Student: The target is a protein from the shark Chiloscyllium punctatum containing an intercellular adhesion molecule N-terminal domain: MDSRLTSLAECIWLFKLLFIVTATVTGLEVSIDVNPTAVEFGGSIEMNCSTTCPKPTINMEHKAGVNFIRTKGSTWYKDYFPSVQQWDLTPACSVMCISELKEKTANVTVYSK

The starting binder is a nanobody: QVQLQESGGGLVQAGGSLRLSCAASGTISNIRHMGWYRQAPGKERELVASISIGGYPLYADSVKGRFTISRDNAKNTVYLQMNSLKPEDTAVYYCAVWKKRSPNSDDFDTYWGQGTQVTVSS

Co-folded model of the target and the binder:
């Protein structure tokens, strides 16, 4: 390789190759974030699930309450629960991408006074 | 490792009902999700419904309100009750199960049934 030709184009090309390899190795990714991670019973919580799948089917499995406000984009769901109604809360997000399934869970501590 | 046996397909007139069943056997530990896909001629296979081990169902928009998925965890069997059938529902229906690769994995292996034909005449 000619050292005079370590141009930006060659660096970009090598960088793109590394990015492509890492992306194909990781495959389908699912992430679930909750805020707060410790919440008082009856308090509010927000859950955000996102994925690398371009056309996902997203299912948020939660028992925080029946009343929530969902906002969504093409690759994410965000659920806001104004009043947590369960003591044993293990939120989970499952994403079906074509026929591949991946599931992530979050830890939430629900406490009293 | 997992064997799936489907039943309940057939020919039915529009507005009618069918109930599909799929029983899983073999190495059935760690099956977390079960479901149904369908494929019409010349179309891509699409998800119809799935259900988690906790009983949380998911439906394609095209079947919501008409189809009901359920499972019997003791029998490792998933059911699809199909009501108000339309000619557009004509397809081969495939049972699918998702088994965790290990007890602590976030990843699943997918197992498929052989498919059962559902034909809805007008």
């Amino acid at each position: 390789m000619d050292s005079r030709l370590t141009s930006l184009a060659e660096c970009i090309w090598l960088f793109k190759l590394l990015f492509i390899v890492t992306a194909t190795v990781t495959g389908l990714e699912v992430s679930i974030d909750v805020n707060p991670t410790a919440v008082e019973f009856g308090g509010s919580i927000e859950m955000n699930c996102s994925t690398t799948c371009p056309k996902p089917t997203i299912n948020m499995e939660h028992k925080a309450g029946v009343n929530f406000i969902r906002t969504k984009g093409s690759t994410w769901y965000k659920d806001y629960f104004p009043s947590v109604q369960q003591w044993d809360l293990t939120p989970a997000c499952s994403v079906m991408c074509i026929s591949e399934l991946k599931e992530k869970t979050a830890n939430v501590t629900v406490y009293s006074k | 490792q997992v064997q799936l046996q489907e039943s309940g397909g057939g020919l039915v007139q529009a507005g009618g009902s069918l109930r599909l069943s799929c029983a899983a056997s073999g190495t059935i530990s760690n099956i977390r999700h079960m479901g149904w896909y369908r494929q019409a001629p010349g179309k891509e296979r699409e998800l119809v419904a799935s259900i988690s081990i906790g009983g949380y169902p998911l439906y394609a928009d095209s079947v919501k309100g008409r189809f009901t998925i359920s499972r019997d965890n003791a029998k490792n069997t998933v059911y699809l009750q199909m009501n108000s059938l339309k000619p557009e529902d004509t397809a081969v229906y495939y049972c699918a199960v998702w088994k965790k690769r290990s007890p602590n994995s976030d990843d699943f292996d997918t197992y498929w049934g052989q498919g059962t034909q559902v034909t809805v005449s007008s």

Where do they meet?

Tutor: The site covers target strand residues Thr57 to Asn59, Glu61, Ala92, Ser94, Met96, Glu100, Leu101 and Glu103 to Thr105, plus loop residues His62, Ile98 and Ser99. Numbering runs sequentially along each chain, without an antibody scheme. All structures and outcomes here are computed, and none has been measured.

Student: Round 1 changes the binder's serine 29 to aspartate, leucine 58 to methionine and lysine 100 to arginine. Only Leu58 has steady contacts, with target Thr57 and Asn59. Say whether this raises predicted binding.

Tutor: It does, giving a new running best. Met58 keeps those contacts and Asp29 makes none. Binder Arg100 and Arg32 gain salt bridges to target Glu103 and Glu61, respectively. Charge pairing plausibly helps, though no mutation is isolated.

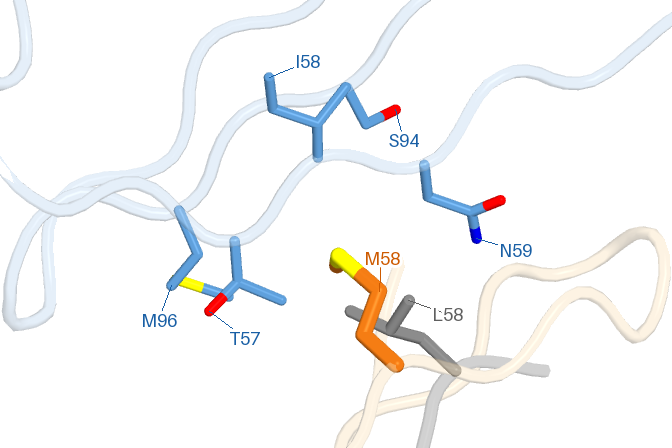
Leucine 58 to methionine near target Thr57, Asn59 and Met96, with the old side chain gray, the new orange and the target blue. Here and below, any dashes link polar atoms that lie close in one sampled model; a bond that most other predictions lack is treated as absent in the text.

Student: Round 2 changes tryptophan 98 to tyrosine. Trp98 rests against target Met96 and Leu101 and hydrogen-bonds to Ser99's backbone. True or false: predicted binding strengthens.

Tutor: False; it is essentially unchanged, so Trp98 stays. Tyrosine makes the same contacts, suggesting either aromatic serves.

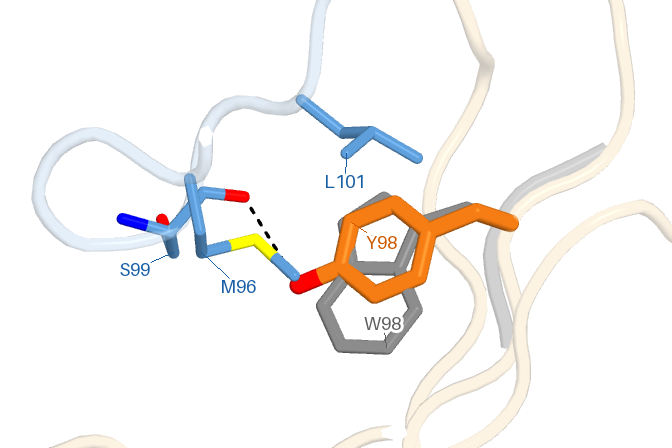
Tryptophan 98 to tyrosine beside target Met96, Ser99 and Leu101.

Student: Round 3 changes glycine 55 to leucine, arginine 101 to lysine and phenylalanine 108 to methionine. Only Phe108 has steady contacts, along target Leu101 to Glu103. Is affinity likely to rise or fall?

Tutor: It is predicted to rise greatly, and all three carry forward. Leu55 grazes target Glu61, Met108 grazes Glu103, and Lys101 has no steady partner. The binder shifts, its framework Tyr37 and Leu47 forming hydrogen bonds with target Ser99 while Arg32 loses Glu61. Removing the rigid ring may allow a better seating, but the credit is shared.

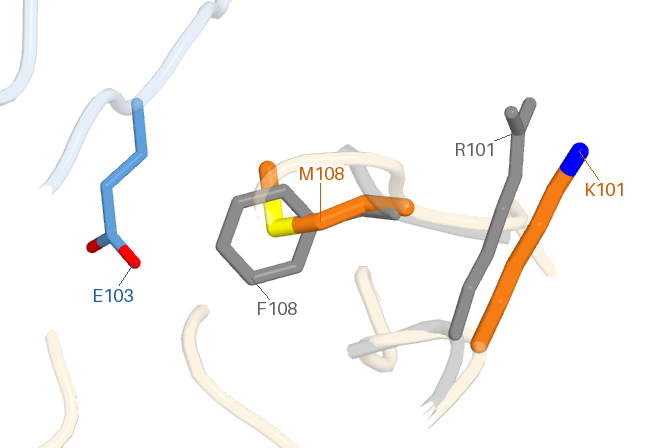
Phenylalanine 108 to methionine and arginine 101 to lysine, with target Glu103.

Student: Round 4 changes serine 52 to asparagine, tyrosine 56 to phenylalanine and aspartate 106 to asparagine. On the target, Ser52 hydrogen-bonds to Glu61, Tyr56 touches Asn59, and Asp106 touches Lys104 and hydrogen-bonds to Thr105. Does predicted recognition improve?

Tutor: No, it worsens. Phe56 and Asn106 keep their contacts, but Asn52 only brushes target Asn59 and Glu61. That lost hydrogen bond, or the lost negative charge near target Lys104, may be responsible.

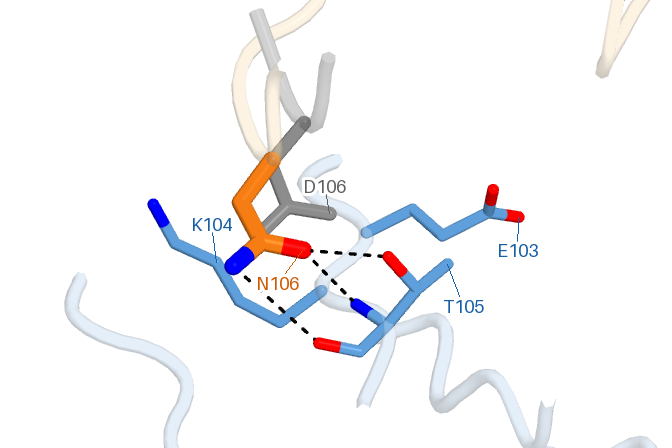
Aspartate 106 to asparagine beside target Lys104 and Thr105.

Student: Round 5 changes threonine 110 to glutamate, at a position without steady target contact. What does that do to predicted affinity?

Tutor: It raises it, and Glu110 joins the running best. It has no steady contact either, so the effect seems indirect. Binder Arg32 regains target Glu61, and binder Leu47 trades its hydrogen bond to Ser99 for a backbone pairing with Ile98.

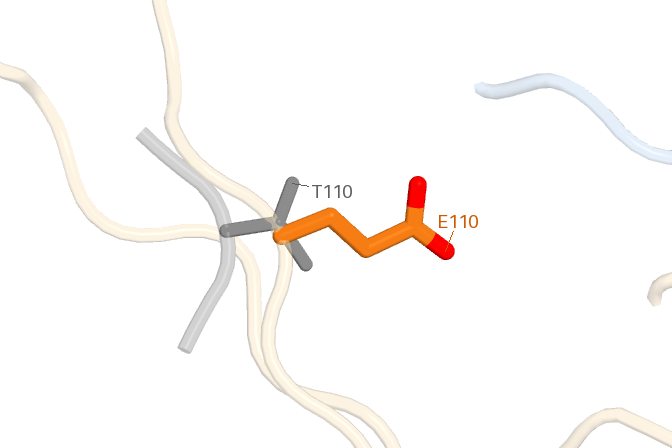
Threonine 110 to glutamate, with no target residue close enough to draw.

Student: Round 6 changes tyrosine 56 to lysine, methionine 58 to valine and aspartate 106 to asparagine. Tyr56 now touches target Asn59 and Glu61 and bonds to His62's backbone. Met58 spans Thr57, Asn59, Ser94 and Met96, and Asp106 holds Lys104 and Thr105. Say whether predicted binding rises.

Tutor: It doesn't; it falls sharply, leaving no reliable pose. Valine may be too short to replace methionine, though the other mutations could contribute.

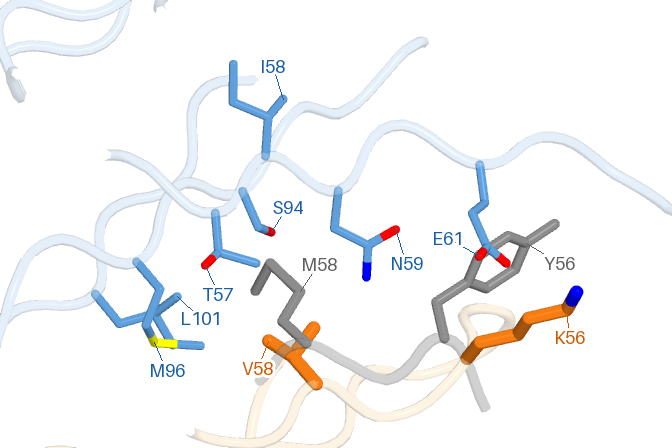
Methionine 58 to valine and tyrosine 56 to lysine near target Thr57, Asn59, Glu61 and Met96.

Student: Round 7 changes arginine 32 to histidine, tyrosine 56 to valine and methionine 58 to alanine. Arg32 bridges target Glu61 and Glu103, while the other two cover the strand around Asn59. True or false: modelled binding strengthens.

Tutor: False; it gets much weaker, and the binder shifts. His32 hydrogen-bonds to target Glu103 but forms no salt bridge, Val56 loses His62, and Ala58 just brushes Thr57. Lost charge and lost packing probably add up.

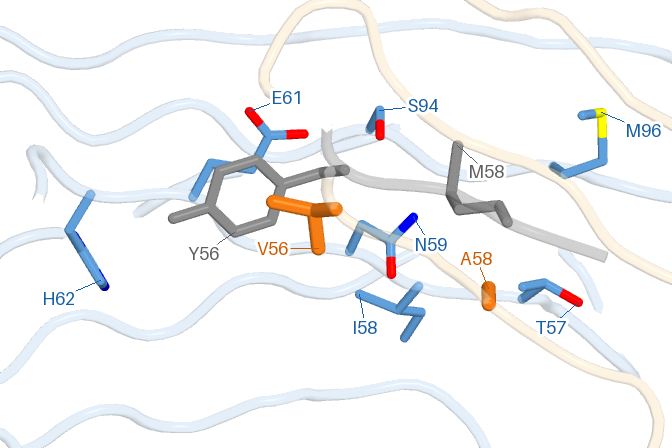
Methionine 58 to alanine and tyrosine 56 to valine near target Thr57, Asn59, Glu61 and His62.

Student: Round 8 changes asparagine 104 to tyrosine, methionine 108 to glutamate and glutamate 110 to isoleucine. Only Met108 reaches the target, lightly, at Leu101 and Glu103. Is affinity likely to gain or lose?

Tutor: Likely neither, so the running best stands. Tyr104 and Ile110 make no steady contact. Glu108 sits near the like charge of target Glu103, and binder Arg32 and His33 each lose a polar contact. The contacts don't explain why this is tolerated.

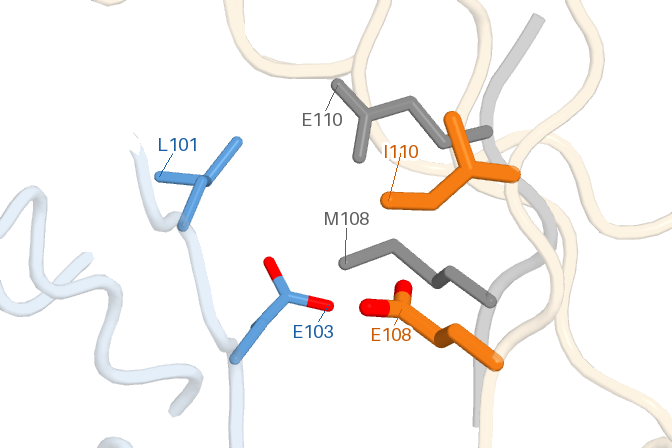
Methionine 108 to glutamate and glutamate 110 to isoleucine, with target Leu101 and Glu103.

Student: Round 9 changes arginine 32 to lysine, arginine 100 to histidine and aspartate 106 to leucine. Both arginines pair with target Glu103, Arg32 also with Glu61, and Asp106 bonds to Thr105. Is recognition predicted to improve?

Tutor: No, it worsens greatly. Lys32 bridges only to target Glu103, His100 hardly reaches it, and Leu106 loses steady contact. Several polar anchors go together, which probably explains the size of the drop.

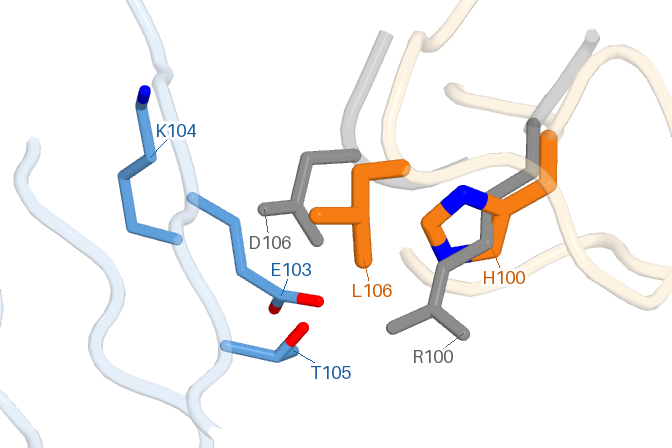
Aspartate 106 to leucine and arginine 100 to histidine near target Glu103, Lys104 and Thr105.

Student: Round 10 changes tyrosine 56 to leucine alone. Tyr56 lies against target Asn59 and Glu61 and bonds to His62's backbone. What happens to computed affinity?

Tutor: Nothing meaningful, and Tyr56 stays. Leucine keeps the packing without the hydrogen bond, so both that bond and the ring appear dispensable.

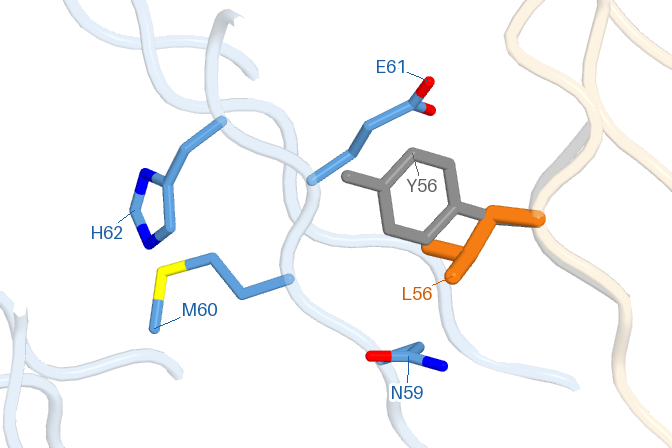
Tyrosine 56 to leucine beside target Asn59, Glu61 and His62.

Student: Round 11 changes serine 52 to asparagine, tyrosine 56 to phenylalanine and aspartate 106 to serine. Their main target partners are Glu61, Asn59 through His62, and Lys104 with Thr105, respectively. Say whether predicted binding rises.

Tutor: It doesn't; it drops. Asn52 keeps the bond to target Glu61 this time, Ser106 still bonds to Thr105, and Phe56 touches only Asn59. Lost charge at binder position 106 would fit round 4 too, but both rounds also share Asn52 and Phe56.

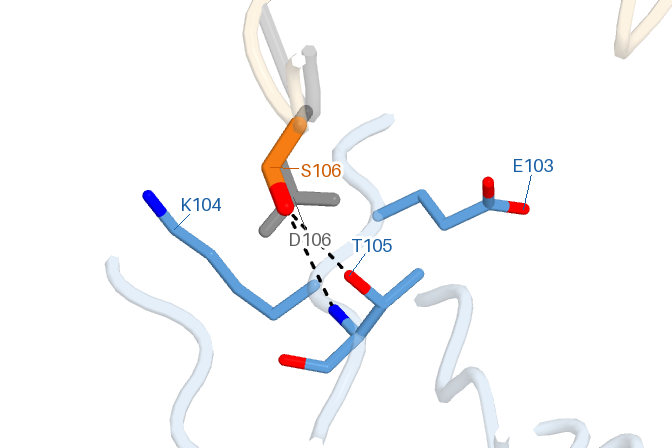
Aspartate 106 to serine beside target Lys104 and Thr105.

Student: Round 12 changes histidine 33 to leucine, tyrosine 56 to arginine and tyrosine 59 to leucine. His33 touches target Leu101 and bonds to Glu103, Tyr56 covers Asn59 and Glu61, and Tyr59's backbone bonds to Thr57. True or false: predicted binding strengthens.

Tutor: False; it weakens greatly, with no trustworthy pose. Leucine cannot supply His33's side-chain hydrogen bond, and arginine may fit poorly at position 56, but the causes are inseparable.

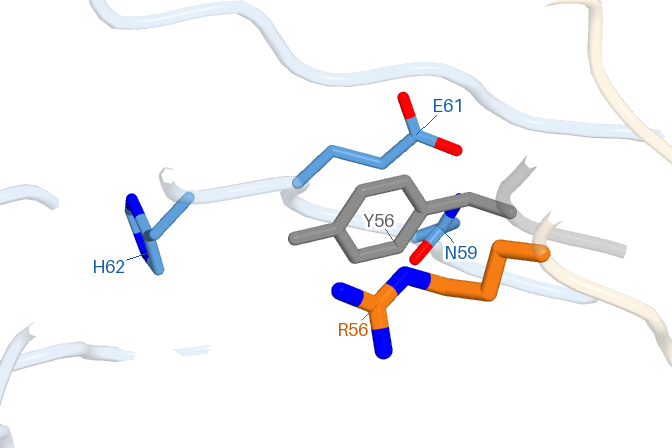
Tyrosine 56 to arginine near target Asn59, Glu61 and His62.

Student: Round 13 changes serine 50 to alanine. Ser50 skims target Met96 and Leu101. Is affinity likely to gain or lose?

Tutor: It probably holds, so Ser50 stays. Alanine makes the same light contacts, suggesting the hydroxyl adds little beside these nonpolar residues.

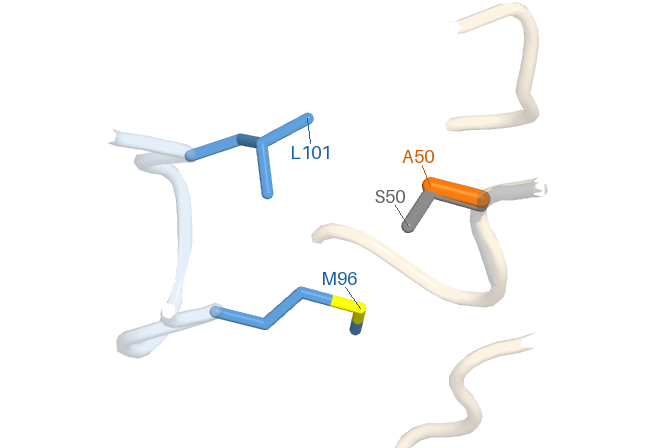
Serine 50 to alanine beside target Met96 and Leu101.

Student: Round 14 changes arginine 32 to tyrosine, methionine 58 to glutamate and tyrosine 59 to arginine. Arg32 pairs with target Glu61 and Glu103, Met58 reaches from Thr57 to Met96, and Tyr59's backbone holds Thr57. Does modelled recognition improve?

Tutor: No, it is far worse, and no dependable pose emerges. Removing a positive charge between two glutamates and placing a negative one against target Met96 could both hurt.

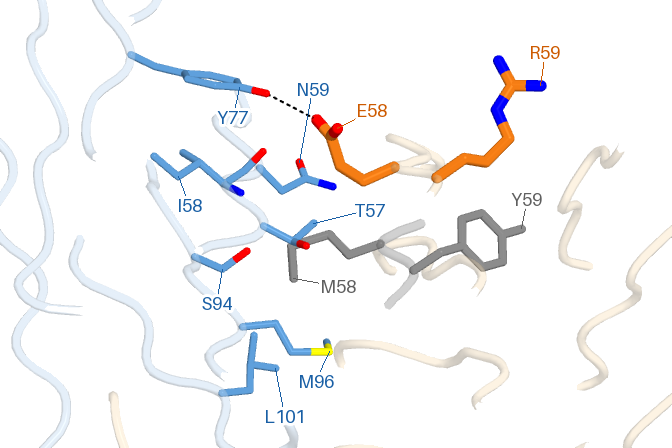
Methionine 58 to glutamate and tyrosine 59 to arginine near target Thr57, Asn59 and Met96.

Student: Round 15 changes tyrosine 56 to serine, arginine 100 to phenylalanine and aspartate 106 to leucine. These contact target Asn59 and Glu61, Glu103, and Lys104 and Thr105, respectively. What does that do to predicted affinity?

Tutor: It lowers it steeply, with no credible pose. Serine offers little packing surface, and neither nonpolar replacement can form the old polar bonds. As in round 9, losing Arg100 and Asp106 together may be costly.

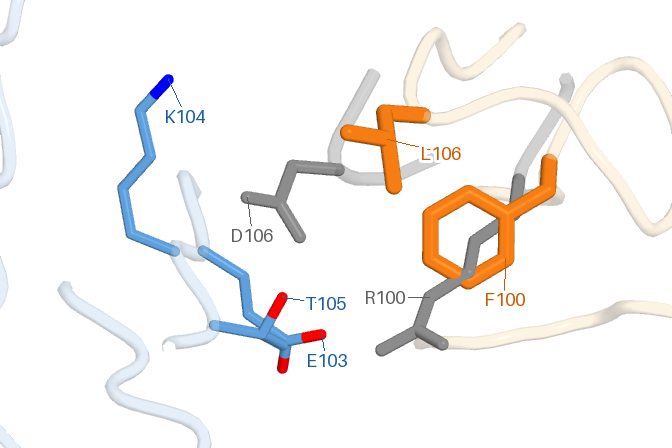
Aspartate 106 to leucine and arginine 100 to phenylalanine, with target Glu103, Lys104 and Thr105.

Student: Round 16 changes asparagine 30 to arginine, lysine 99 to arginine and glutamate 110 to isoleucine. None has a steady target contact. Say whether predicted binding rises.

Tutor: It doesn't; it falls a long way. The new arginines find no steady partner, and Ile110 grazes target Ser99. The binder shifts and its Arg32 loses target Glu61. Ile110 also appears in the neutral round 8, so the arginines or the combination may be responsible.

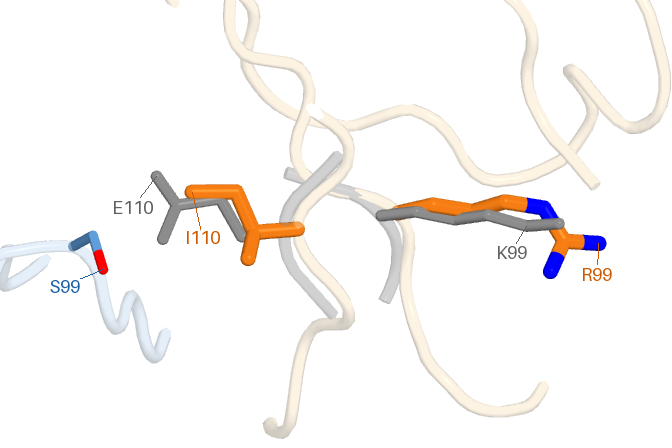
Glutamate 110 to isoleucine and lysine 99 to arginine, with target Ser99.

Student: Round 17 changes methionine 58 to isoleucine alone. Met58 contacts target Thr57, Asn59, Ser94 and Met96. True or false: predicted binding strengthens.

Tutor: False; it becomes much weaker. Ile58 keeps only target Thr57 and Met96, and binder Arg32, Tyr56 and Tyr59 each lose a polar contact. Branching next to the backbone probably fits poorly where flexible methionine reaches across the strands, which could apply to valine too.

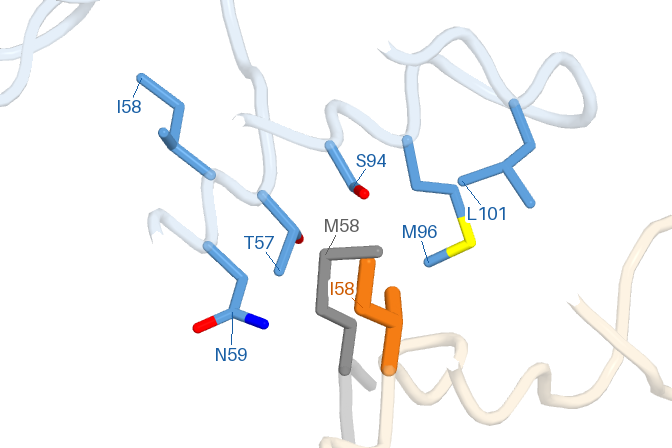
Isoleucine replacing methionine 58 near target Thr57, Asn59, Ser94 and Met96.

Student: Which design is best overall?

Tutor: The round 5 design, which includes the mutations of rounds 1 and 3. It has a confidently modelled interface and is predicted to bind far better than the start: QVQLQESGGGLVQAGGSLRLSCAASGTIDNIRHMGWYRQAPGKERELVASISIGLYPMYADSVKGRFTISRDNAKNTVYLQMNSLKPEDTAVYYCAVWKRKSPNSDDMDEYWGQGTQVTVSS

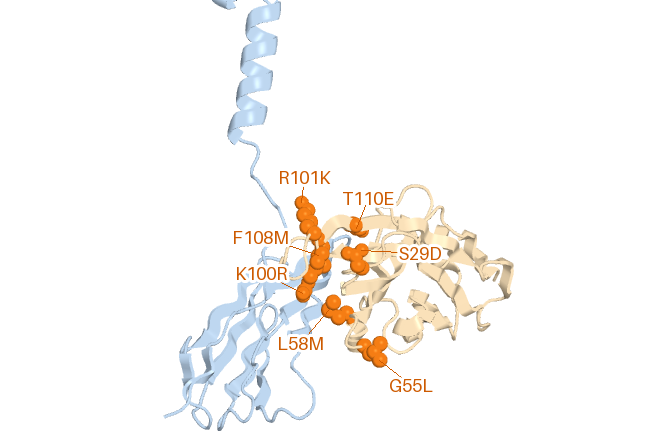
The final complex, with the target pale blue, the binder pale orange and side chains that differ from the start as orange spheres.

Student: So what does this target want?

Tutor: The predictions favor a long, flexible, nonpolar side chain at binder position 58, with methionine covering target Thr57, Asn59, Ser94 and Met96. They favor arginines at binder 32 and 100 facing target Glu61 and Glu103, supported by hydrogen bonds from binder His33 and Ser52, and aspartate at binder 106 beside target Lys104 and Thr105. Those polar preferences rest on combined mutations.

Binder Tyr37 and Leu47 hold the target's Ile98 and Ser99 loop, and Glu110 appears to help indirectly. Binder position 56 accepts tyrosine or leucine, 98 tryptophan or tyrosine, and 50 serine or alanine. The predictions argue against isoleucine at 58 and, less directly, against short or charged residues at 56 and 58, or stripping several polar anchors at once.